The target was a glycosyltransferase family 61 protein from Brachyspira, possibly a single domain of it: AKNVINVPDEKKIECENLFFSSFPCLVPSKPFKWECDKFLEFTKGLLNKCNIEFHDKIYISRKKVKTRNIINEKELLDILLPLGYKVIYPEDYSIAEQFCLFNKAKKIISVLGSGLTNIICCDKNTSLFGIVANVRYEDYHKYICSIKGMKYFEYIEDDPKNIHYFYNIKDRDKYNFSIDLERFKKVLEDFEKC

The starting binder was an antibody Fv, with heavy and light variable domains: VH: EVQLQQSGAELVKPGASVKLSCTASGFTFTRYYMHWVKQRPEQGLEWIGRIEPRDGVAKYDPKFQGKATITADTSSNAAYLQLSSLTSEDTAVYFCARISIDSGYWGQGTLVTVSS VL: DIVLTQSPASLAVSLGQRATISCRASESLTEDGVNHLHWYQQKPGQPPKLLIYRASKLQSGIPTRFSGSGSRTDFTLTINPVEADDVATYYCQQAYQVPLAFGGGTKLEIK

Modelled complex:
Amino acid sequence: AKNVINVPDEKKIECENLFFSSFPCLVPSKPFKWECDKFLEFTKGLLNKCNIEFHDKIYISRKKVKTRNIINEKELLDILLPLGYKVIYPEDYSIAEQFCLFNKAKKIISVLGSGLTNIICCDKNTSLFGIVANVRYEDYHKYICSIKGMKYFEYIEDDPKNIHYFYNIKDRDKYNFSIDLERFKKVLEDFEKC
Amino acid sequence: EVQLQQSGAELVKPGASVKLSCTASGFTFTRYYMHWVKQRPEQGLEWIGRIEPRDGVAKYDPKFQGKATITADTSSNAAYLQLSSLTSEDTAVYFCARISIDSGYWGQGTLVTVSS
Amino acid sequence: DIVLTQSPASLAVSLGQRATISCRASESLTEDGVNHLHWYQQKPGQPPKLLIYRASKLQSGIPTRFSGSGSRTDFTLTINPVEADDVATYYCQQAYQVPLAFGGGTKLEIK
Repeated sequence: AKNVINVPDEKKIECENLFFSSFPCLVPSKPFKWECDKFLEFTKGLLNKCNIEFHDKIYISRKKVKTRNIINEKELLDILLPLGYKVIYPEDYSIAEQFCLFNKAKKIISVLGSGLTNIICCDKNTSLFGIVANVRYEDYHKYICSIKGMKYFEYIEDDPKNIHYFYNIKDRDKYNFSIDLERFKKVLEDFEKC
Repeated sequence: EVQLQQSGAELVKPGASVKLSCTASGFTFTRYYMHWVKQRPEQGLEWIGRIEPRDGVAKYDPKFQGKATITADTSSNAAYLQLSSLTSEDTAVYFCARISIDSGYWGQGTLVTVSS
Repeated sequence: DIVLTQSPASLAVSLGQRATISCRASESLTEDGVNHLHWYQQKPGQPPKLLIYRASKLQSGIPTRFSGSGSRTDFTLTINPVEADDVATYYCQQAYQVPLAFGGGTKLEIK
């Protein structure tokens, strides 16, 4: 659940409400396929601002963000780089460039989280491999992939020993985690075949 | 190393068409937009347009709509610029370039001279 | 469409001194902290050569006497110290959105 939401409603203006009632709203309920298609059409204009190298395979790193990071990311990258994945640090790109990276990718590996809008920009033939710690599992990304016709694979870290809360206080947003590379590789093998 | 090798100089008559080529090596051709730029003698650089080689979609500066056609062939790693209905204003050096947020690699240029 | 205005159009500088070239854009070229402007050097008969990308990042192989600064609509290329090999025309180029655009160029000469 989220509430953030909460934030902008007090100052809403009718034009913004019209856009947001058709697209991700305060509580991201499950949008209809036509809403995703409209958002994708809207974002195609952002491709005029796309002037970056395209990559068929991208891995979205959270190294520059403090929460929900993969602690053993270096070892993960030792597996992904030989397979041709480009490491993307979203902070190095404008929002339009991030849309371009997702729109042009064929395979995306990412820790799931606030990048949800970006997967709406993907082509239907793009596959997503989500990495998530089982602190609070939500199936929203799986749902979005389903309505867009995208293939979805996931690795869920379930072992509490691999989840490291800040200050040792259990919090749904304040943790980092390690992943079991052998279990990850098994899912990755299927992901690479698709 | 990144290389963009352009076709040789062209001498053409007014009203004709010409097709220039740019062959890429040293990088994965389908990962970048390929651009074309015009430079008239002793003048500045004018962007003509670009193409995404993977899907063949090109975009142009409005000044070159109808004058220029940009295509690409991913099997030969080549981009092409076709110029139609040539006039003396089309006499220029034409460059292909790989321009991105963090790079700019250019071919050697192809001189097109339109003369009666 | 974004228009780039370079100044001065020509510049004469003594060997060993500093040259400063300005590029002003009609719209901001900065988005999310990234500056979408390149600087090129072009000598007669040659293609442009990238010097600076993202307004301030030095391209590999370019001497450190070239530097770039600025953000939003105002950008500067600095050459310090100027050497004889720097006689050329310099162009700024916005890499932000199509149609892309170049500045009008600045011709640098040694006086």

The site centred on target residues Leu47 to Asp56, which ran from a helix into a loop, together with Lys104 and a patch around Ser94. The heavy chain mainly faced the loop and Lys104, while the light chain faced Asn48, Lys49 and the Ser94 patch. Numbering is sequential along each chain, with no antibody scheme, and I will mark binder residues as heavy or light. Every structure and every gain or loss in binding came from computation, and none was checked by experiment.

Round one tried heavy R54L, and the variant was expected to be a much weaker binder than the start. From CDR-H2, heavy Arg54 had formed a salt bridge with target Asp56 and a hydrogen bond to the backbone of target Lys104. The leucine variant could not be placed reliably on the target. Leucine has neither a charge nor a side-chain donor, which probably mattered at this polar spot.

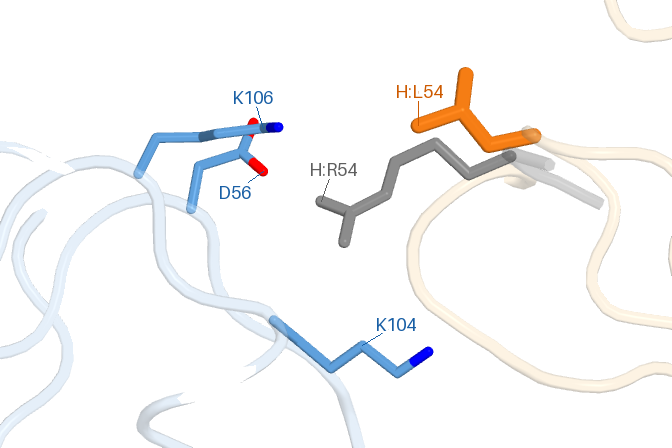
Heavy R54L is overlaid on the earlier pose, with the old side chain gray, the new one orange, and target Asp56, Lys104 and Lys106 blue. The close-ups each come from a single predicted structure, whose polar contacts are dashed; a bond that most other predictions lack is treated as absent in the text.

In round two, light V98N made the modelled interaction much weaker. Light Val98, in CDR-L3, had rested against target Asn48, with a hydrogen bond joining their backbones. No dependable pose emerged for the variant. Asparagine could in principle keep a backbone bond, so the valine's compact, nonpolar shape may have been what counted.

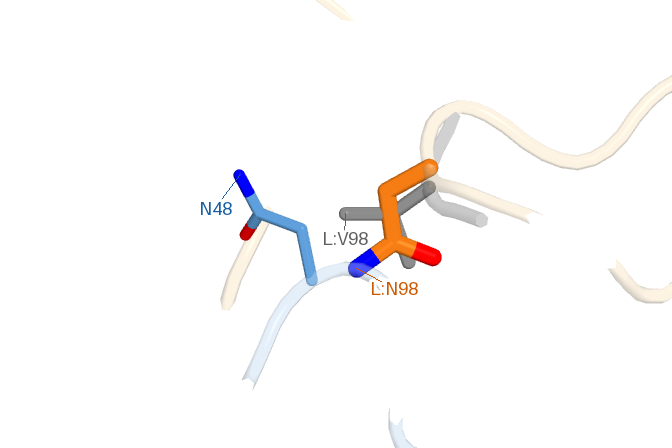
Light V98N is overlaid on the earlier pose beside target Asn48.

Round three brought heavy R50W, which was expected to hurt badly. Heavy Arg50, in CDR-H2, had donated hydrogen bonds to the target backbone at Leu47 and Cys50. With tryptophan, the binding geometry became uncertain. A rigid ring presumably could not reach those carbonyls as a long, flexible arginine could.

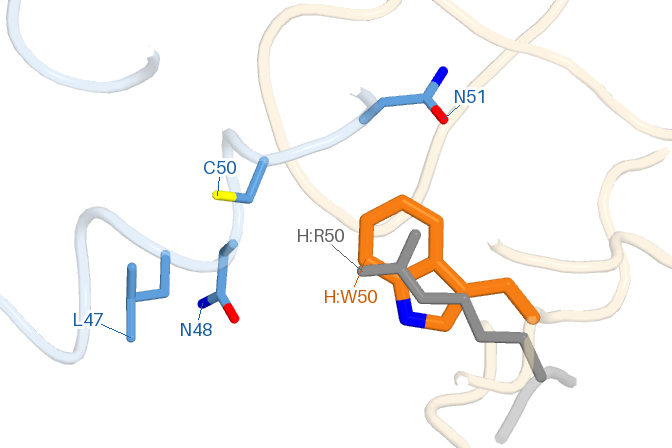
Heavy R50W is shown with target Leu47, Asn48, Cys50 and Asn51.

Round four paired light Y96V with light V98L, and the modelled interaction got far weaker. In CDR-L3, light Tyr96 had lain against target Lys49 and hydrogen-bonded to it, while light Val98 held target Asn48. The changes removed an aromatic ring and its hydroxyl and lengthened a nearby side chain. No clear pose resulted, and neither change could be blamed alone.

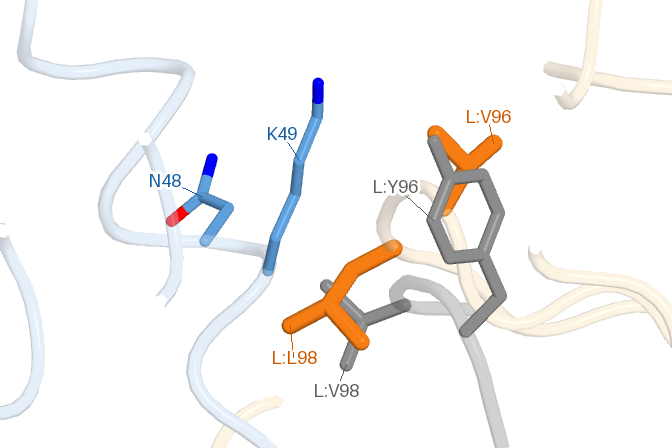
Light Y96V and V98L appear with target Asn48 and Lys49.

Heavy Y33I, in round five, was expected to give a much weaker binder. Heavy Tyr33, in CDR-H1, had packed against target Cys50 and Phe54. The variant had no trustworthy placement, but the result suggested that hydrophobicity alone was not enough, and that a broad, flat ring fitted this surface better than a branched chain.

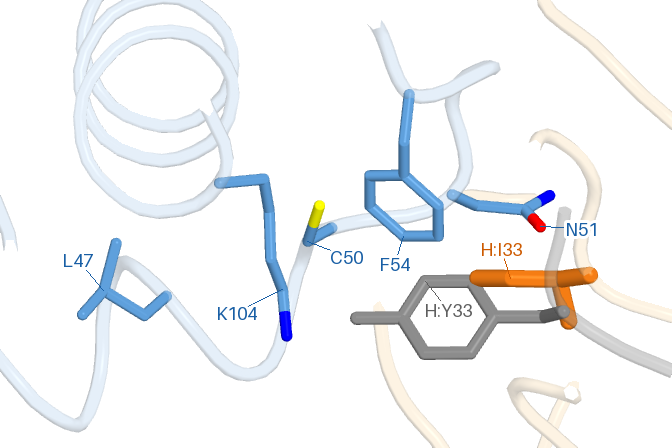
Heavy Y33I is shown among target Cys50, Asn51, Phe54 and Lys104.

Round six tested light Y96K, and the modelled interaction got weaker. The tyrosine's packing and hydrogen bond with target Lys49 gave way to a complex too uncertain to read. Setting one lysine opposite another plausibly added repulsion to the loss of the ring.

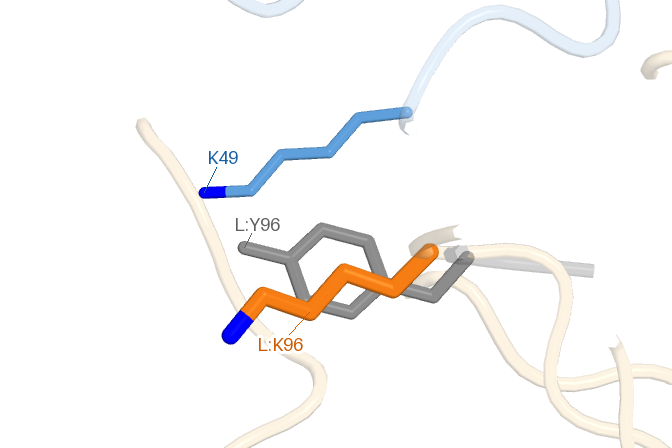
Light Y96K is shown next to target Lys49.

Round seven tried heavy R50N, which was expected to hurt a great deal. Asparagine can donate hydrogen bonds, but it is neutral and much shorter than the arginine that had reached the backbone of target Leu47 and Cys50. Again there was no reliable pose. Together with the tryptophan result, this pointed to a need for arginine's reach, its charge, or both.

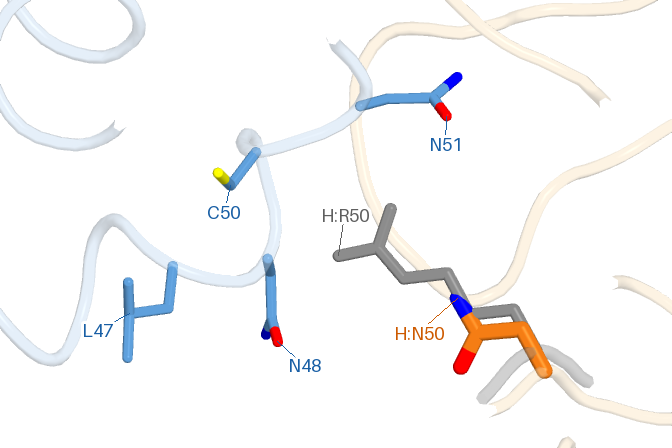
Heavy R50N appears with target Leu47, Asn48, Cys50 and Asn51.

In round eight, light D32S made the modelled interaction stronger. Light Asp32, in CDR-L1, had touched target Ser94 and hydrogen-bonded to the backbone of target Ile95. Serine kept only the packing, and a backbone hydrogen bond from light Ala95 to target Asn51 also disappeared, so the contacts did not explain the gain. Possibly a neutral residue better suited a patch flanked by target Asp92 and Glu97. This became the best design so far, and D32S was carried forward.

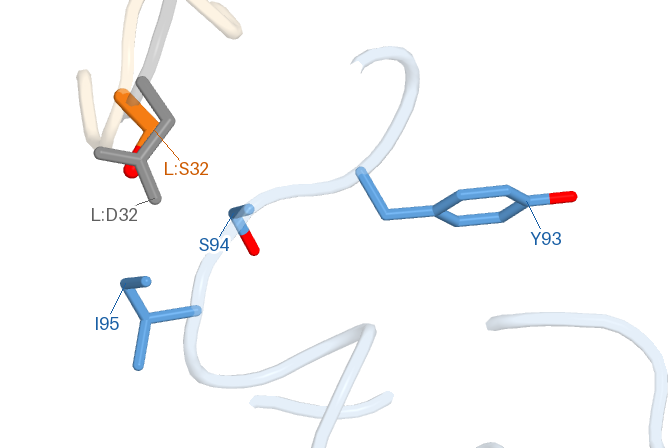
Light D32S is shown with target Tyr93, Ser94 and Ile95.

Round nine added light Q97W to that design, and the result was expected to be a weaker binder. Light Gln97, in CDR-L3, had leaned on target Lys49. The tryptophan variant could not be positioned with confidence, and the ring may simply have been too bulky there.

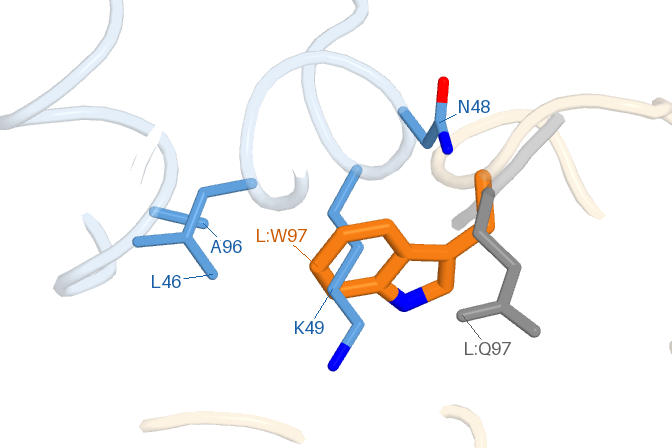
Light Q97W is overlaid on the earlier pose near target Leu46, Asn48, Lys49 and Ala96.

Round ten combined heavy R31L and light S32K, which together were expected to hurt severely. Heavy Arg31, in CDR-H1, had made a salt bridge to target Glu53 and a backbone hydrogen bond with target Phe54, while light Ser32 sat against target Ser94. The pair left no interpretable pose. The cost could have come from leucine in a polar setting, from a long charged chain replacing a small one, or from both.

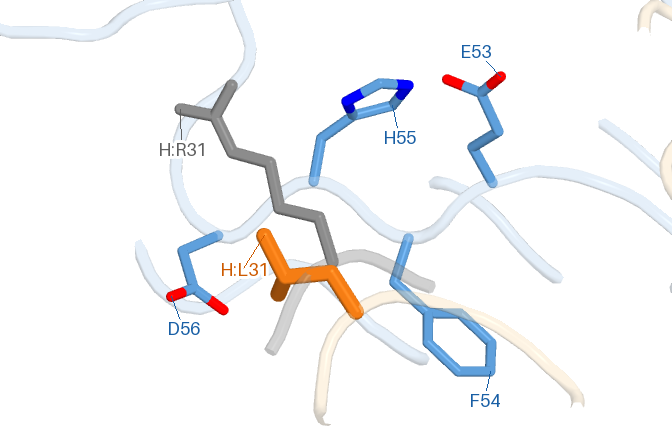
Heavy R31L is shown beside target Glu53, Phe54, His55 and Asp56.

With heavy Y33N and heavy R54L in round eleven, the modelled interaction got much weaker. These changes took away the ring lying on target Cys50, Asn51 and Phe54, and the arginine engaging target Asp56 and Lys104. The new arrangement was unresolved. Since R54L had already been costly alone, this said little about Y33N itself.

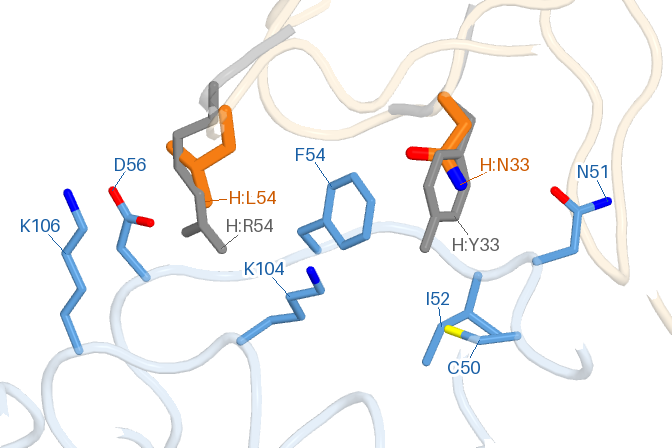
Heavy Y33N and R54L are overlaid on the earlier pose near target Cys50, Asn51, Phe54, Asp56 and Lys104.

Round twelve tried heavy R31Q, which was expected to help. Glutamine gave up the salt bridge to target Glu53, but kept the backbone hydrogen bond with target Phe54 and packed against that residue. Elsewhere, heavy Arg50 gained a hydrogen bond to target Asn51, and heavy Tyr33 lost its packing on target Cys50. This salt bridge was evidently dispensable, perhaps because the backbone pairing did the main work. R31Q joined light D32S in the best design so far.

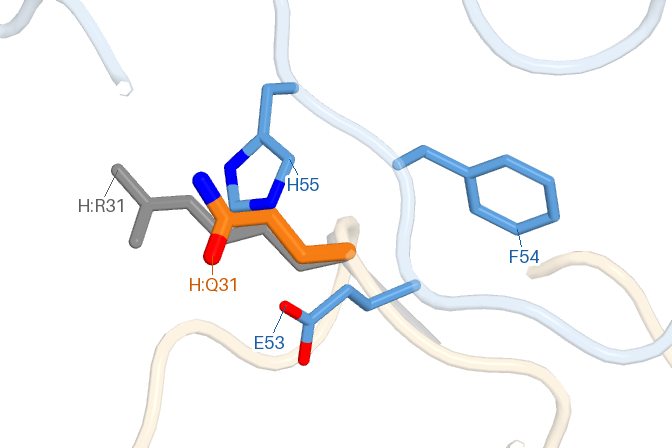
Heavy R31Q appears with target Glu53, Phe54 and His55.

Round thirteen paired heavy Y33H with light E31N, giving what was expected to be a far weaker binder. Where the tyrosine had covered target Asn51 and Phe54, histidine instead touched target Glu53 and made a backbone hydrogen bond to it. In CDR-L1, light Asn31 rested on target Ser94 as the glutamate had. Heavy His35 also lost a hydrogen bond to target Asn51, and heavy Glu52 no longer packed against target Lys104. The rearranged heavy-chain contacts offered a plausible cause, but the changes were not tested separately.

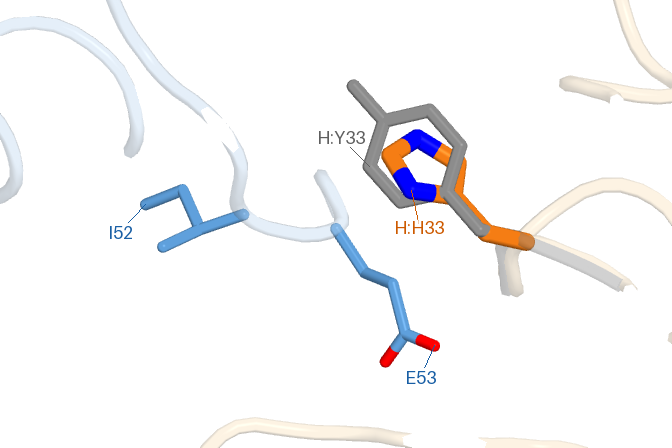
Heavy Y33H is shown with target Ile52 and Glu53, with the earlier binder overlaid on the new pose.

In round fourteen, heavy R54Q made the modelled interaction much weaker. The arginine's links to target Asp56 and the Lys104 backbone gave way to another uncertain complex. Glutamine is polar and can donate hydrogen bonds, so charge or length was probably what it lacked. Notice that the same substitution had been expected to help at heavy position 31: the value of a salt bridge depended on its setting.

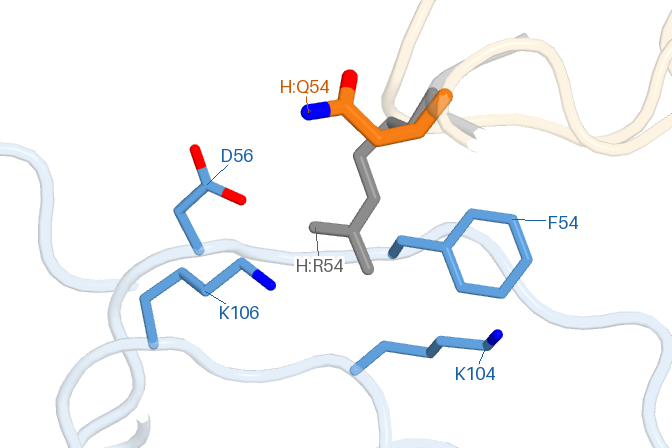
Heavy R54Q is shown with target Phe54, Asp56, Lys104 and Lys106.

Round fifteen combined heavy R54Q with light Y96F, and this was expected to hurt greatly. Phenylalanine retained the ring that had lain against target Lys49 and dropped only the hydroxyl, but the partner for target Asp56 was again missing. No convincing pose emerged. R54Q could have accounted for the loss by itself, leaving the hydroxyl's importance open.

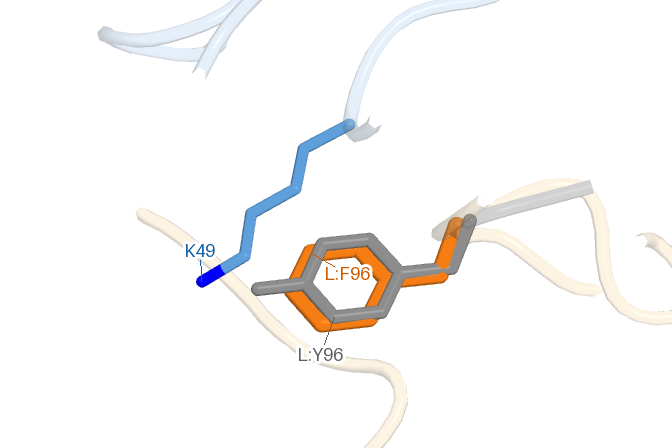
Light Y96F is shown beside target Lys49.

With heavy Y32S and heavy S103K in round sixteen, the modelled interaction got stronger. In CDR-H1, heavy Tyr32 had by then only packed against target Glu53, whereas serine both touched it and hydrogen-bonded to it. In CDR-H3, heavy Ser103 had made no lasting contact, whereas lysine reached that same glutamate. Heavy Gln31 gained packing on target His55, and heavy Tyr33 regained target Cys50 and bonded to its backbone, although heavy His35 lost its hydrogen bond to target Asn51.

A small hydroxyl donor and a nearby positive charge both made chemical sense around a carboxylate, though the lysine showed no salt bridge and neither change could take the credit alone. Both were carried into the best design so far.

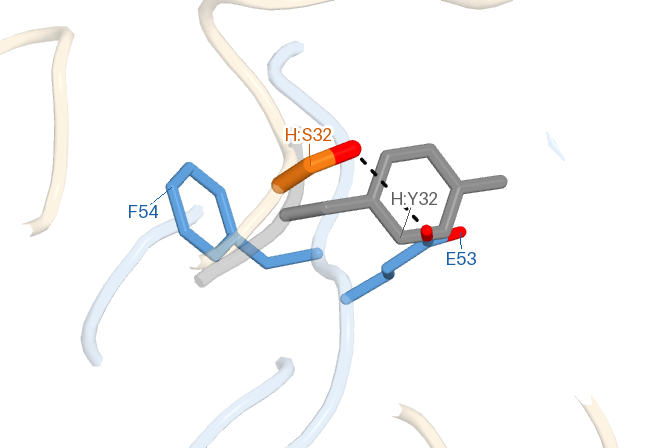
Heavy Y32S appears with target Glu53 and Phe54.

Round seventeen tried heavy R54Y with heavy K59T, and the variant was expected to be a much weaker binder. Heavy Arg54 had packed against target Phe54 and bonded to Asp56 and the Lys104 backbone, despite lying near the like charge of target Lys106. Tyrosine merely grazed Lys106. Also in CDR-H2, heavy Lys59 had hydrogen-bonded to target Asn48, while threonine found no regular partner. Heavy Ser100 gained packing on target Ile52, but heavy Gln31, Ser32 and Tyr33 all lost contacts along the target loop. Any relief of charge repulsion was apparently outweighed, though the loss could not be divided between the changes.

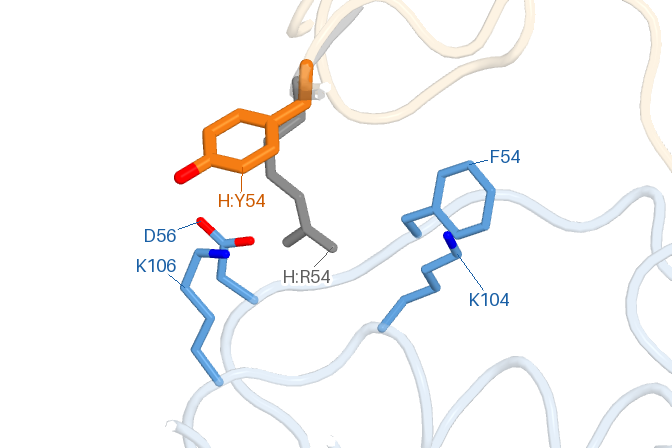
Heavy R54Y is shown with target Phe54, Asp56, Lys104 and Lys106.

The best design overall came from round sixteen and carried light D32S with heavy R31Q, Y32S and S103K. Its interface was predicted with confidence, and it was expected to be a much stronger binder than the start.

Its sequence was: VH: EVQLQQSGAELVKPGASVKLSCTASGFTFTQSYMHWVKQRPEQGLEWIGRIEPRDGVAKYDPKFQGKATITADTSSNAAYLQLSSLTSEDTAVYFCARISIDKGYWGQGTLVTVSS VL: DIVLTQSPASLAVSLGQRATISCRASESLTESGVNHLHWYQQKPGQPPKLLIYRASKLQSGIPTRFSGSGSRTDFTLTINPVEADDVATYYCQQAYQVPLAFGGGTKLEIK

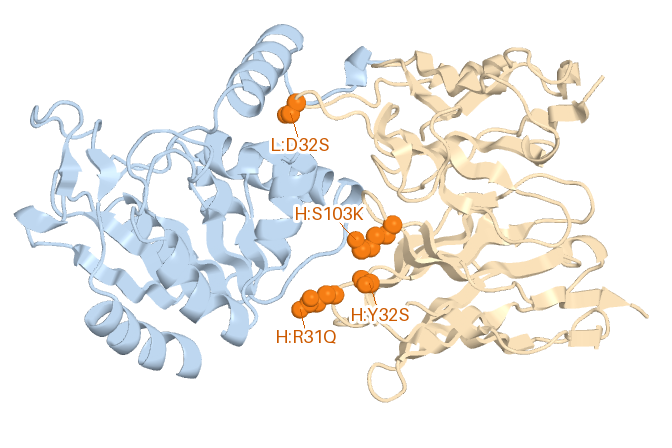
The whole final complex is shown with the target pale blue, the binder pale orange, and the side chains that differ from the start as orange spheres.

So what did this target want from a binder? The predictions favored long, positively charged donors in CDR-H2: heavy Arg50 for the backbone of target Cys50 and for Asn51, and heavy Arg54 for target Asp56 and the Lys104 backbone. They favored the broad ring of heavy Tyr33 across target Cys50 to Phe54. In the light chain, they favored Tyr96 and Gln97 against target Lys49, and compact Val98 against target Asn48.

Around that core, the predictions preferred neutral polar residues at heavy 31 and light 32, and the combination of heavy Ser32 and Lys103 beside target Glu53. The final model also joined heavy Glu52 to target Lys104, heavy Arg98 to target Glu53, and light Arg54 to target Glu97 by salt bridges, though no round tested those positions. What the predictions argued against was replacing heavy Arg50 or Arg54 with neutral side chains, shrinking heavy Tyr33, facing target Lys49 with lysine at light 96 or tryptophan at light 97, and trading light Val98 for polar asparagine.